Designing a nanobody against a Roseobacteraceae lipoyl-binding domain-containing protein

How does a binder grip a surface where small nonpolar side chains lie among glutamates and exposed backbone? It has to cover the greasy parts without leaving buried polar groups short of partners. That is the problem this site on a lipoyl-binding domain-containing protein from Roseobacteraceae poses for a nanobody.

Target sequence: MQTKRSQKAGGFTAMKEHVYITGTGERVRERGGLVEVGLSPEAQVALGDLLHFQSLKVGDRVKEGDRLFVVEGNLTAAEFYSPVDGYIDSVTGDPKISDWLVTLKPREM

Starting nanobody: QVQLQESGGGLVEAGGSLRLSCLGSGLFSSLLFNGWFRQAPGKEREFVASIYSISGRTNYADSVKGRFTISRDNAKNTVYLQMSSLKPEDTAVYYCAGSRNAFTYVWGQGTQVTVSS

Predicted starting complex, target first:
Amino acid sequence: MQTKRSQKAGGFTAMKEHVYITGTGERVRERGGLVEVGLSPEAQVALGDLLHFQSLKVGDRVKEGDRLFVVEGNLTAAEFYSPVDGYIDSVTGDPKISDWLVTLKPREM
Amino acid sequence: QVQLQESGGGLVEAGGSLRLSCLGSGLFSSLLFNGWFRQAPGKEREFVASIYSISGRTNYADSVKGRFTISRDNAKNTVYLQMSSLKPEDTAVYYCAGSRNAFTYVWGQGTQVTVSS
């Protein structure tokens, strides 16, 4: 077969995506140099049907722990926080379009 | 921290009206959701009405639509439930609740409403 380097190309993709859930109900995925933020399954159950979404705007700067977006559901309402320092890269805000409601570009050191 | 305290409950004749108040202390302005729930003897606690701070939207259980109105006065840190055309089946302990996160409500202690026939 090919050289060890060419056969080991998959080894560099072993950590393709890193998904975790925060204590405040964010679901977070690091992908392609971006950080995608959505609702944990538990937060979705608690909120019920999603009725209203409000977030920071594309280009806005955030620090870790800043309020990133608010969701109003038919059962309750909650705010959700940025997992990183960075900037708002895009806002979907609709789980019918994407599980990831806000995407951040992390700030370099 | 937020603490909630209901008042305004009591005994009222069918067809009458009553206004419940829910006074908040501490970080009341941080609440994104305020609601009223009720629990009749031998029954589970049920949703009555809610109000959302960001959208201003209100929501009501079908059993109270057109008869009850929820409102919020941020200057007084108070949520109200105006109840009209009361029926004996509205008899319950009424609880106010508030939330800022997905996993916990802050609850008041409850106020008794009794509607006599």

All structures and outcomes here come from computational prediction, with no assay behind them. Numbering runs sequentially along each chain, without an antibody scheme. Each mutant is built from, and compared with, the parent sequence, meaning the best design so far.

1. Methionine in place of Phe33, with lysine in place of Arg57, is predicted to impair binding. In CDR1, Phe33 rests against target Thr76 and Ala77, which methionine only grazes. Lysine keeps the CDR2 contact with target Leu51, so losing the ring is the likelier cause.

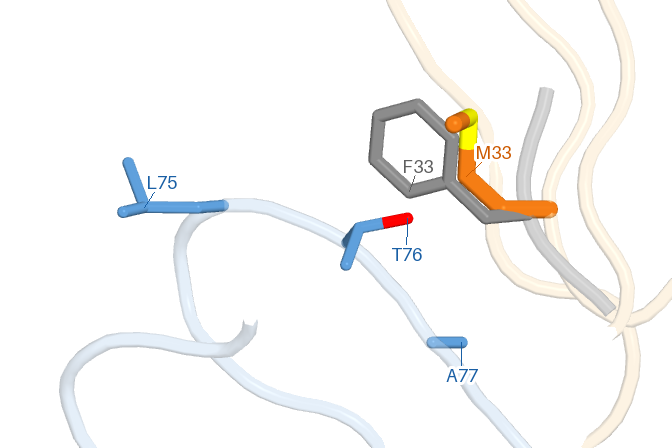
Methionine (orange) in place of Phe33 (gray), beside target Leu75, Thr76 and Ala77 (blue). The close-ups each come from a single predicted structure, whose polar contacts are dashed; a bond that most other predictions lack is treated as absent in the text.

2. With arginine in place of Leu32 and glutamate in place of Ile54, predicted affinity decreases sharply. Leu32 covers target Val70 and Ala77 through Glu79, while Ile54 lies against target His52 and Gln54. The mutant cannot be placed reliably, but charges plausibly suit these packing positions poorly.

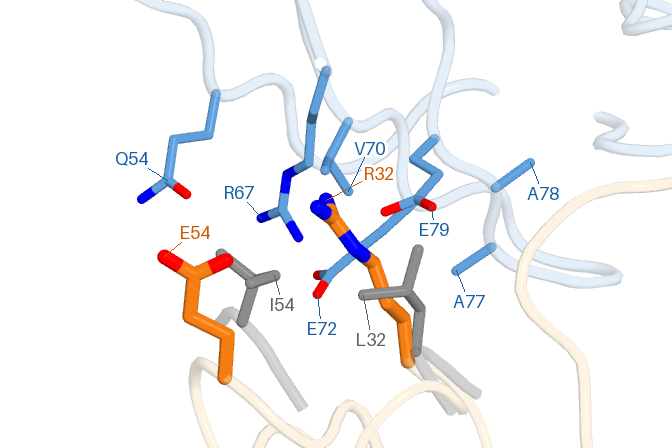
Arginine in place of Leu32 and glutamate in place of Ile54, overlaid on the parent's pose near target Val70 and Glu72.

3. Histidine in place of Phe33 and threonine in place of Phe103 have a strongly negative predicted effect. Phe103 in CDR3 spans target Thr24, Gly25, Glu42 and Ala43. Both substitutions exchange a hydrophobic ring for something smaller and more polar, probably sacrificing packing, though the resulting pose is uncertain.

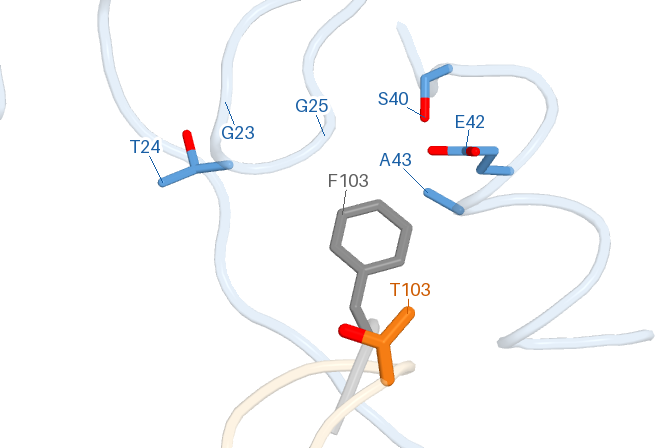
Threonine in place of Phe103, near target Thr24, Gly25, Glu42 and Ala43.

4. Leucine in place of both Ser55 and Phe103 is predicted to impair binding severely. Ser55 hydrogen bonds to target Glu72 through both backbone and hydroxyl. Leucine offers neither that hydroxyl nor the flat face of Phe103, and without a dependable structure either loss could be responsible.

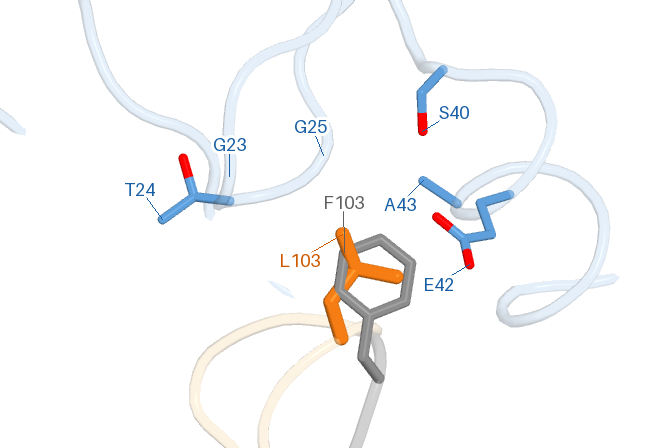
Leucine in place of Phe103, near target Gly25, Glu42 and Ala43.

5. For threonine in place of Ser55 and asparagine in place of Tyr105, the predicted effect is strongly negative. Tyr105 leans on target Thr76 and hydrogen bonds to the backbone of target Leu75. Asparagine may fall short of these partners, or threonine's methyl may crowd its neighbours; the new contacts are unresolved.

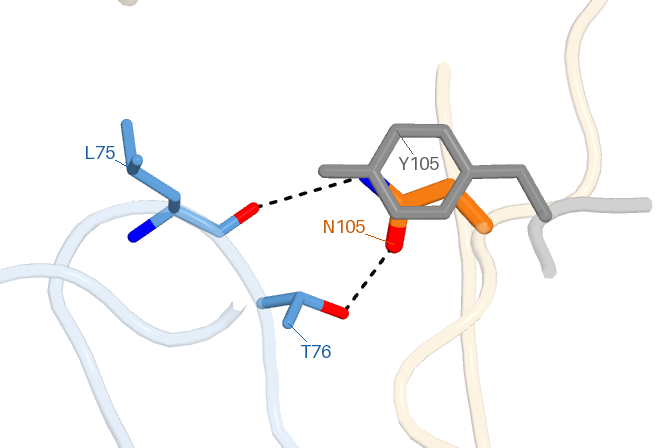
Asparagine in place of Tyr105, beside target Leu75 and Thr76.

6. Phenylalanine in place of Ile54, with isoleucine in place of Arg57, greatly decreases predicted affinity. The original pair covers target Leu51, His52 and Gln54, and the backbone of Ile54 bonds to target Glu72. No trustworthy pose emerges, which suggests that hydrophobicity alone is insufficient along this edge.

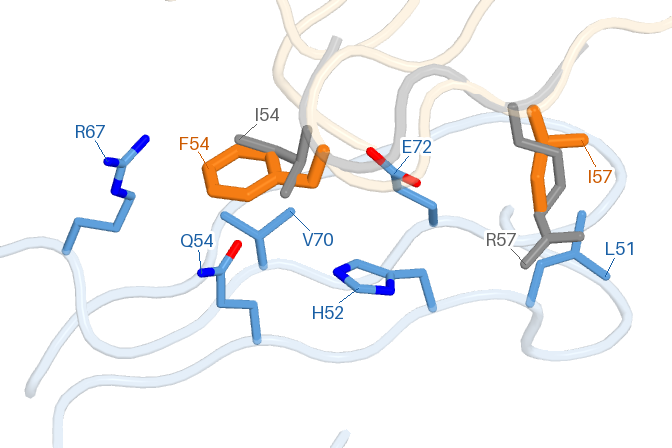
Phenylalanine in place of Ile54 and isoleucine in place of Arg57, near target Leu51, His52 and Gln54.

7. Arginine in place of Tyr52, with proline in place of Ala102, is predicted to improve binding. Arginine keeps tyrosine's hydrogen bonds to the backbone of target Gly73 and Asn74 and stays against target Glu72, where its positive charge may help. Its other packing shifts from target Gly73 and Ala77 to Leu51 and Asn74. Proline retains target Ala43 and adds Ala78 and Phe80, perhaps also stiffening CDR3, although Phe103 loses target Thr24. Neither substitution is isolated, and both enter the parent sequence.

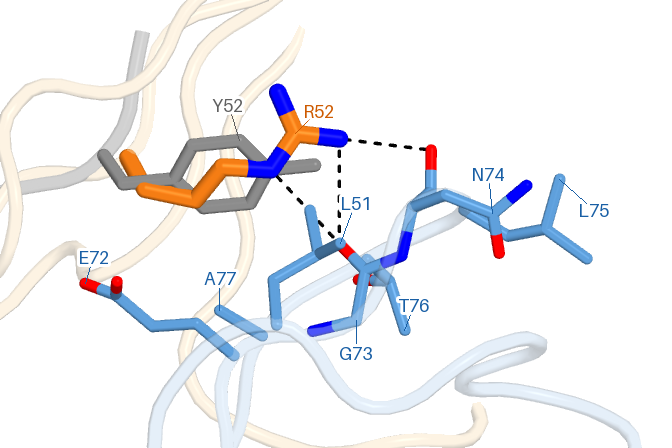
Arginine in place of Tyr52, near target Leu51, Glu72, Gly73 and Asn74.

8. With glutamate in place of Leu32 and glycine in place of Ser55, predicted affinity decreases steeply. The binding geometry is uncertain, but in the parent's arrangement a carboxylate would face target Val70 and Glu79, an unwelcoming combination. Glycine also removes the hydroxyl that bonds to target Glu72.

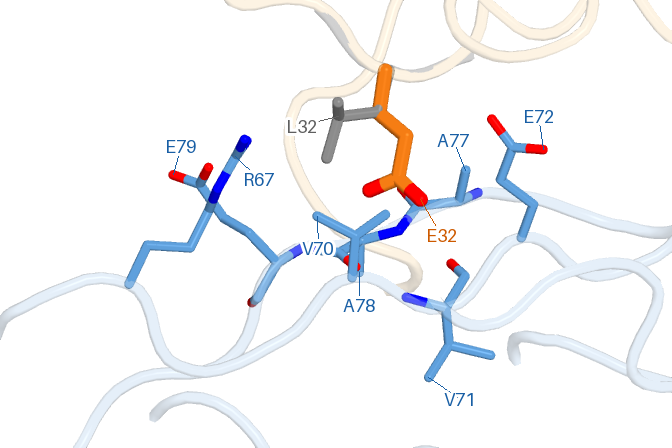
Glutamate in place of Leu32, overlaid on the parent's pose near target Val70, Glu72 and Glu79.

9. Aspartate in place of Leu32 and tyrosine in place of Asn59 are predicted to impair binding greatly. In the parent sequence, Asn59 hydrogen bonds to the backbone of target Asn74. That bond may be lost, and a charge again replaces the leucine over target Val70, but the complex is too uncertain to confirm either explanation.

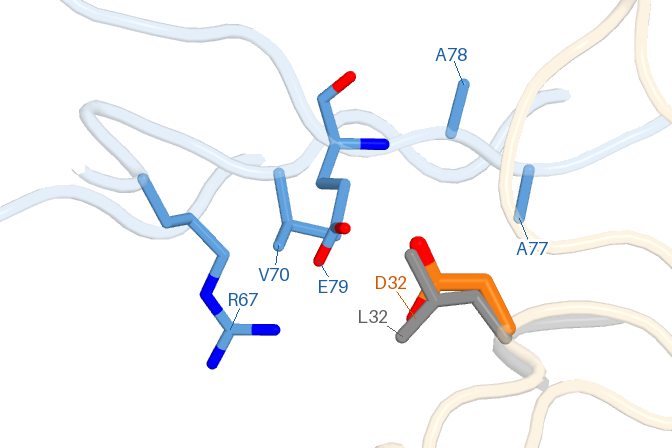
Aspartate in place of Leu32, overlaid on the parent's pose near target Val70, Ala77 and Glu79.

10. Tyrosine in place of Arg100, with leucine in place of Tyr105, has a large negative predicted effect. Arg100 pairs backbone to backbone with target Glu79, and Tyr105 bonds to target Leu75. The mutant has no convincing placement; removing a positive charge beside the glutamate, or the hydroxyl of Tyr105, could contribute.

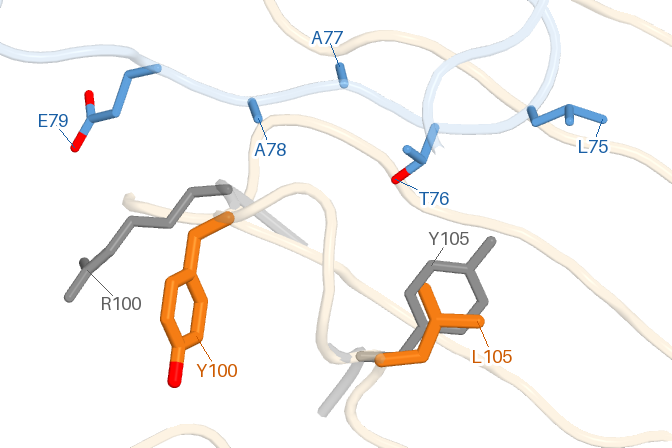
Tyrosine in place of Arg100 and leucine in place of Tyr105, along target Leu75 through Glu79.

11. Given methionine in place of Leu32 and leucine in place of Phe103, predicted affinity decreases sharply. Methionine reaches the same target residues as Leu32, whereas Leu103 keeps only target Glu42, losing Gly25 and Ala43. Elsewhere, Phe33 loses target Leu75 and Ala77, and Arg52 stops packing against target Asn74. The missing ring may loosen the wider interface, though methionine cannot be cleared.

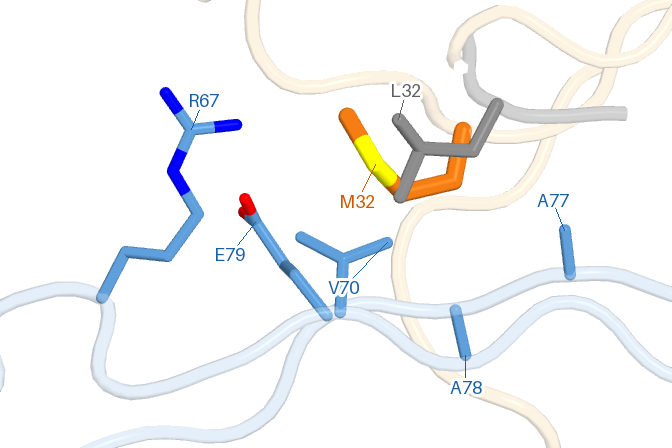
Methionine in place of Leu32, beside target Val70, Ala77, Ala78 and Glu79.

12. Glutamate in place of Arg100 and serine in place of Asn101 are predicted to impair binding severely. Asn101 only brushes target Thr76 through Ala78, while Arg100 sits directly beside target Glu79. Repulsion between the glutamates is a reasonable inference, although no reliable structure supports it.

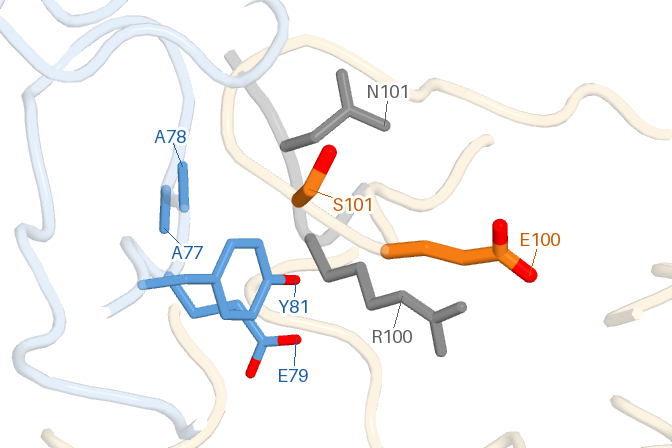
Glutamate in place of Arg100 and serine in place of Asn101, overlaid on the parent's pose near target Ala78 and Glu79.

13. For tyrosine in place of both Phe33 and Phe103, the predicted effect is negative. Tyr33 preserves the contacts with target Leu75 through Ala77, while Tyr103 keeps target Gly25 and Glu42 but trades Ala43 for Thr24. Neither added hydroxyl gains a hydrogen bond to the target, so they may shed water without compensation.

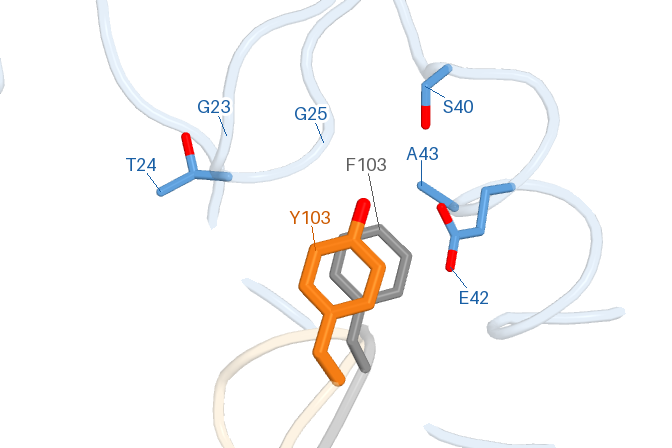
Tyrosine in place of Phe103, near target Thr24, Gly25, Glu42 and Ala43.

14. With phenylalanine in place of Asn59 and serine in place of Asn101, predicted affinity increases. Phe59 exchanges a hydrogen bond to the target backbone for packing against target Leu51 and Asn74, while Ser101 remains peripheral. Arg52 gains packing with target Thr76, and Arg100 with target Glu79; Phe33, Arg52 and Ser55 lose it with target Leu75, Asn74 and His52, respectively. Covering the target's Leu51 plausibly helps, though neither substitution is tested alone. If so, aspartate is a likelier culprit than tyrosine in mutant 9. Phe59 and Ser101 join the parent sequence.

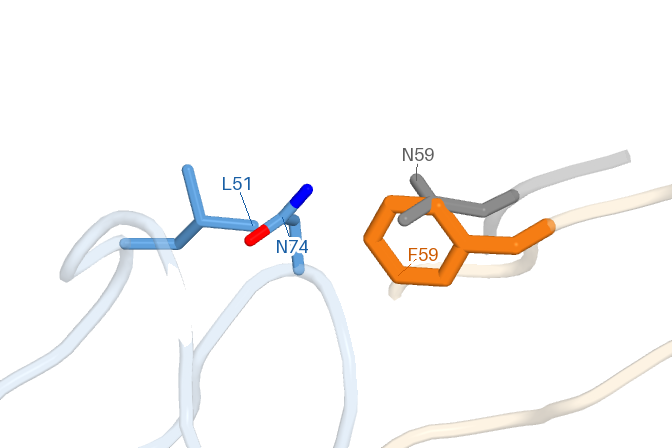
Phenylalanine in place of Asn59, beside target Leu51 and Asn74.

15. Histidine in place of Ser55 and methionine in place of Tyr105 have a strongly negative predicted effect. By now Tyr105 scarcely reaches the target, whereas Ser55 still hydrogen bonds to target Glu72. That points toward the loss of serine, tentatively, since the mutant's pose is unreliable.

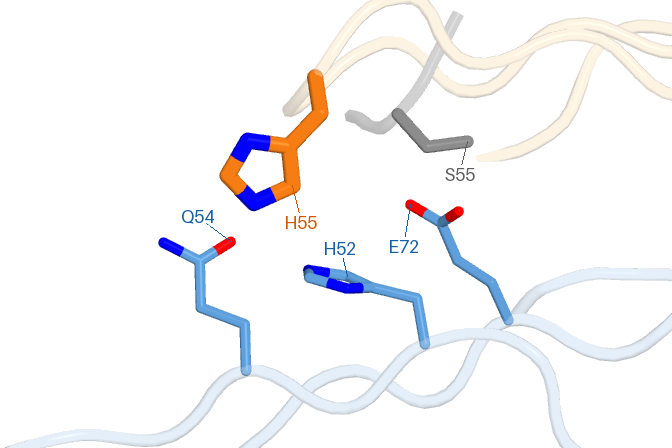
Histidine in place of Ser55, near target His52, Gln54 and Glu72.

16. Tryptophan in place of Phe33, with tyrosine in place of Arg52, is predicted to impair binding greatly. Both new rings reach target Ala77, tyrosine keeps the hydrogen bonds to target Gly73 and Asn74, and Tyr105 regains target Thr76. However, Phe59 loses packing with target Asn74, and Arg100 with target Glu79. These contacts hardly explain so large a drop; tryptophan's bulk or the lost charge might.

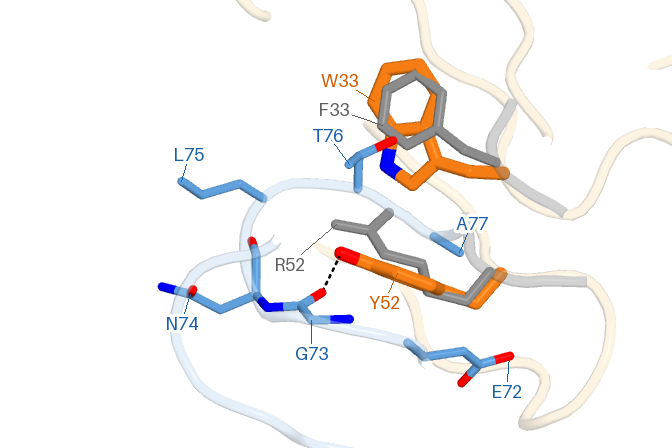
Tyrosine in place of Arg52 and tryptophan in place of Phe33, along target Glu72 through Ala77.

The best design is mutant 14, carrying Arg52, Phe59, Ser101 and Pro102. Its interface is confidently modelled, and it is predicted to bind far better than the starting nanobody.

Final sequence: QVQLQESGGGLVEAGGSLRLSCLGSGLFSSLLFNGWFRQAPGKEREFVASIRSISGRTFYADSVKGRFTISRDNAKNTVYLQMSSLKPEDTAVYYCAGSRSPFTYVWGQGTQVTVSS

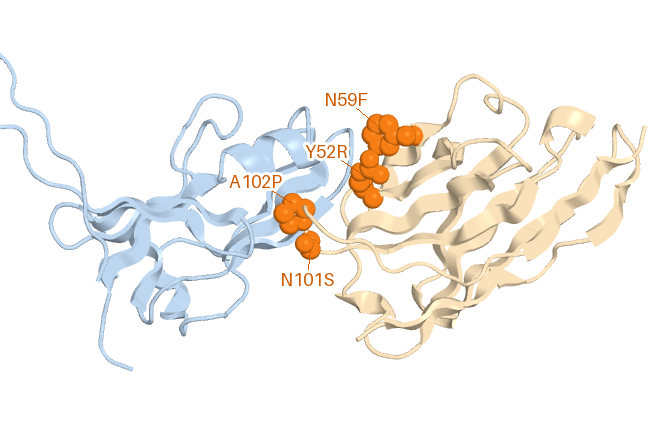
The final complex, with the target pale blue, the nanobody pale orange and side chains that differ from the start as orange spheres.

Because the substitutions come in pairs, preferences at single positions remain inferences. In CDR1, the predictions favor nonpolar Leu32 over target Val70 and its neighbours, and Phe33 against target Thr76. In CDR2, they favor surrounding target Glu72 with positive Arg52, the backbone of aliphatic Ile54 and the small hydroxyl side chain of Ser55, while Arg57 and aromatic Phe59 cover target Leu51. In CDR3, they favor Arg100 in a salt bridge with target Glu79, compact Pro102 against target Ala43, Ala78 and Phe80, and Phe103 across target Gly25, Glu42 and Ala43. They argue against charge at binder position 32, acids at 54 or 100, replacing Ser55, and exchanging the plain phenyl rings at 33 and 103.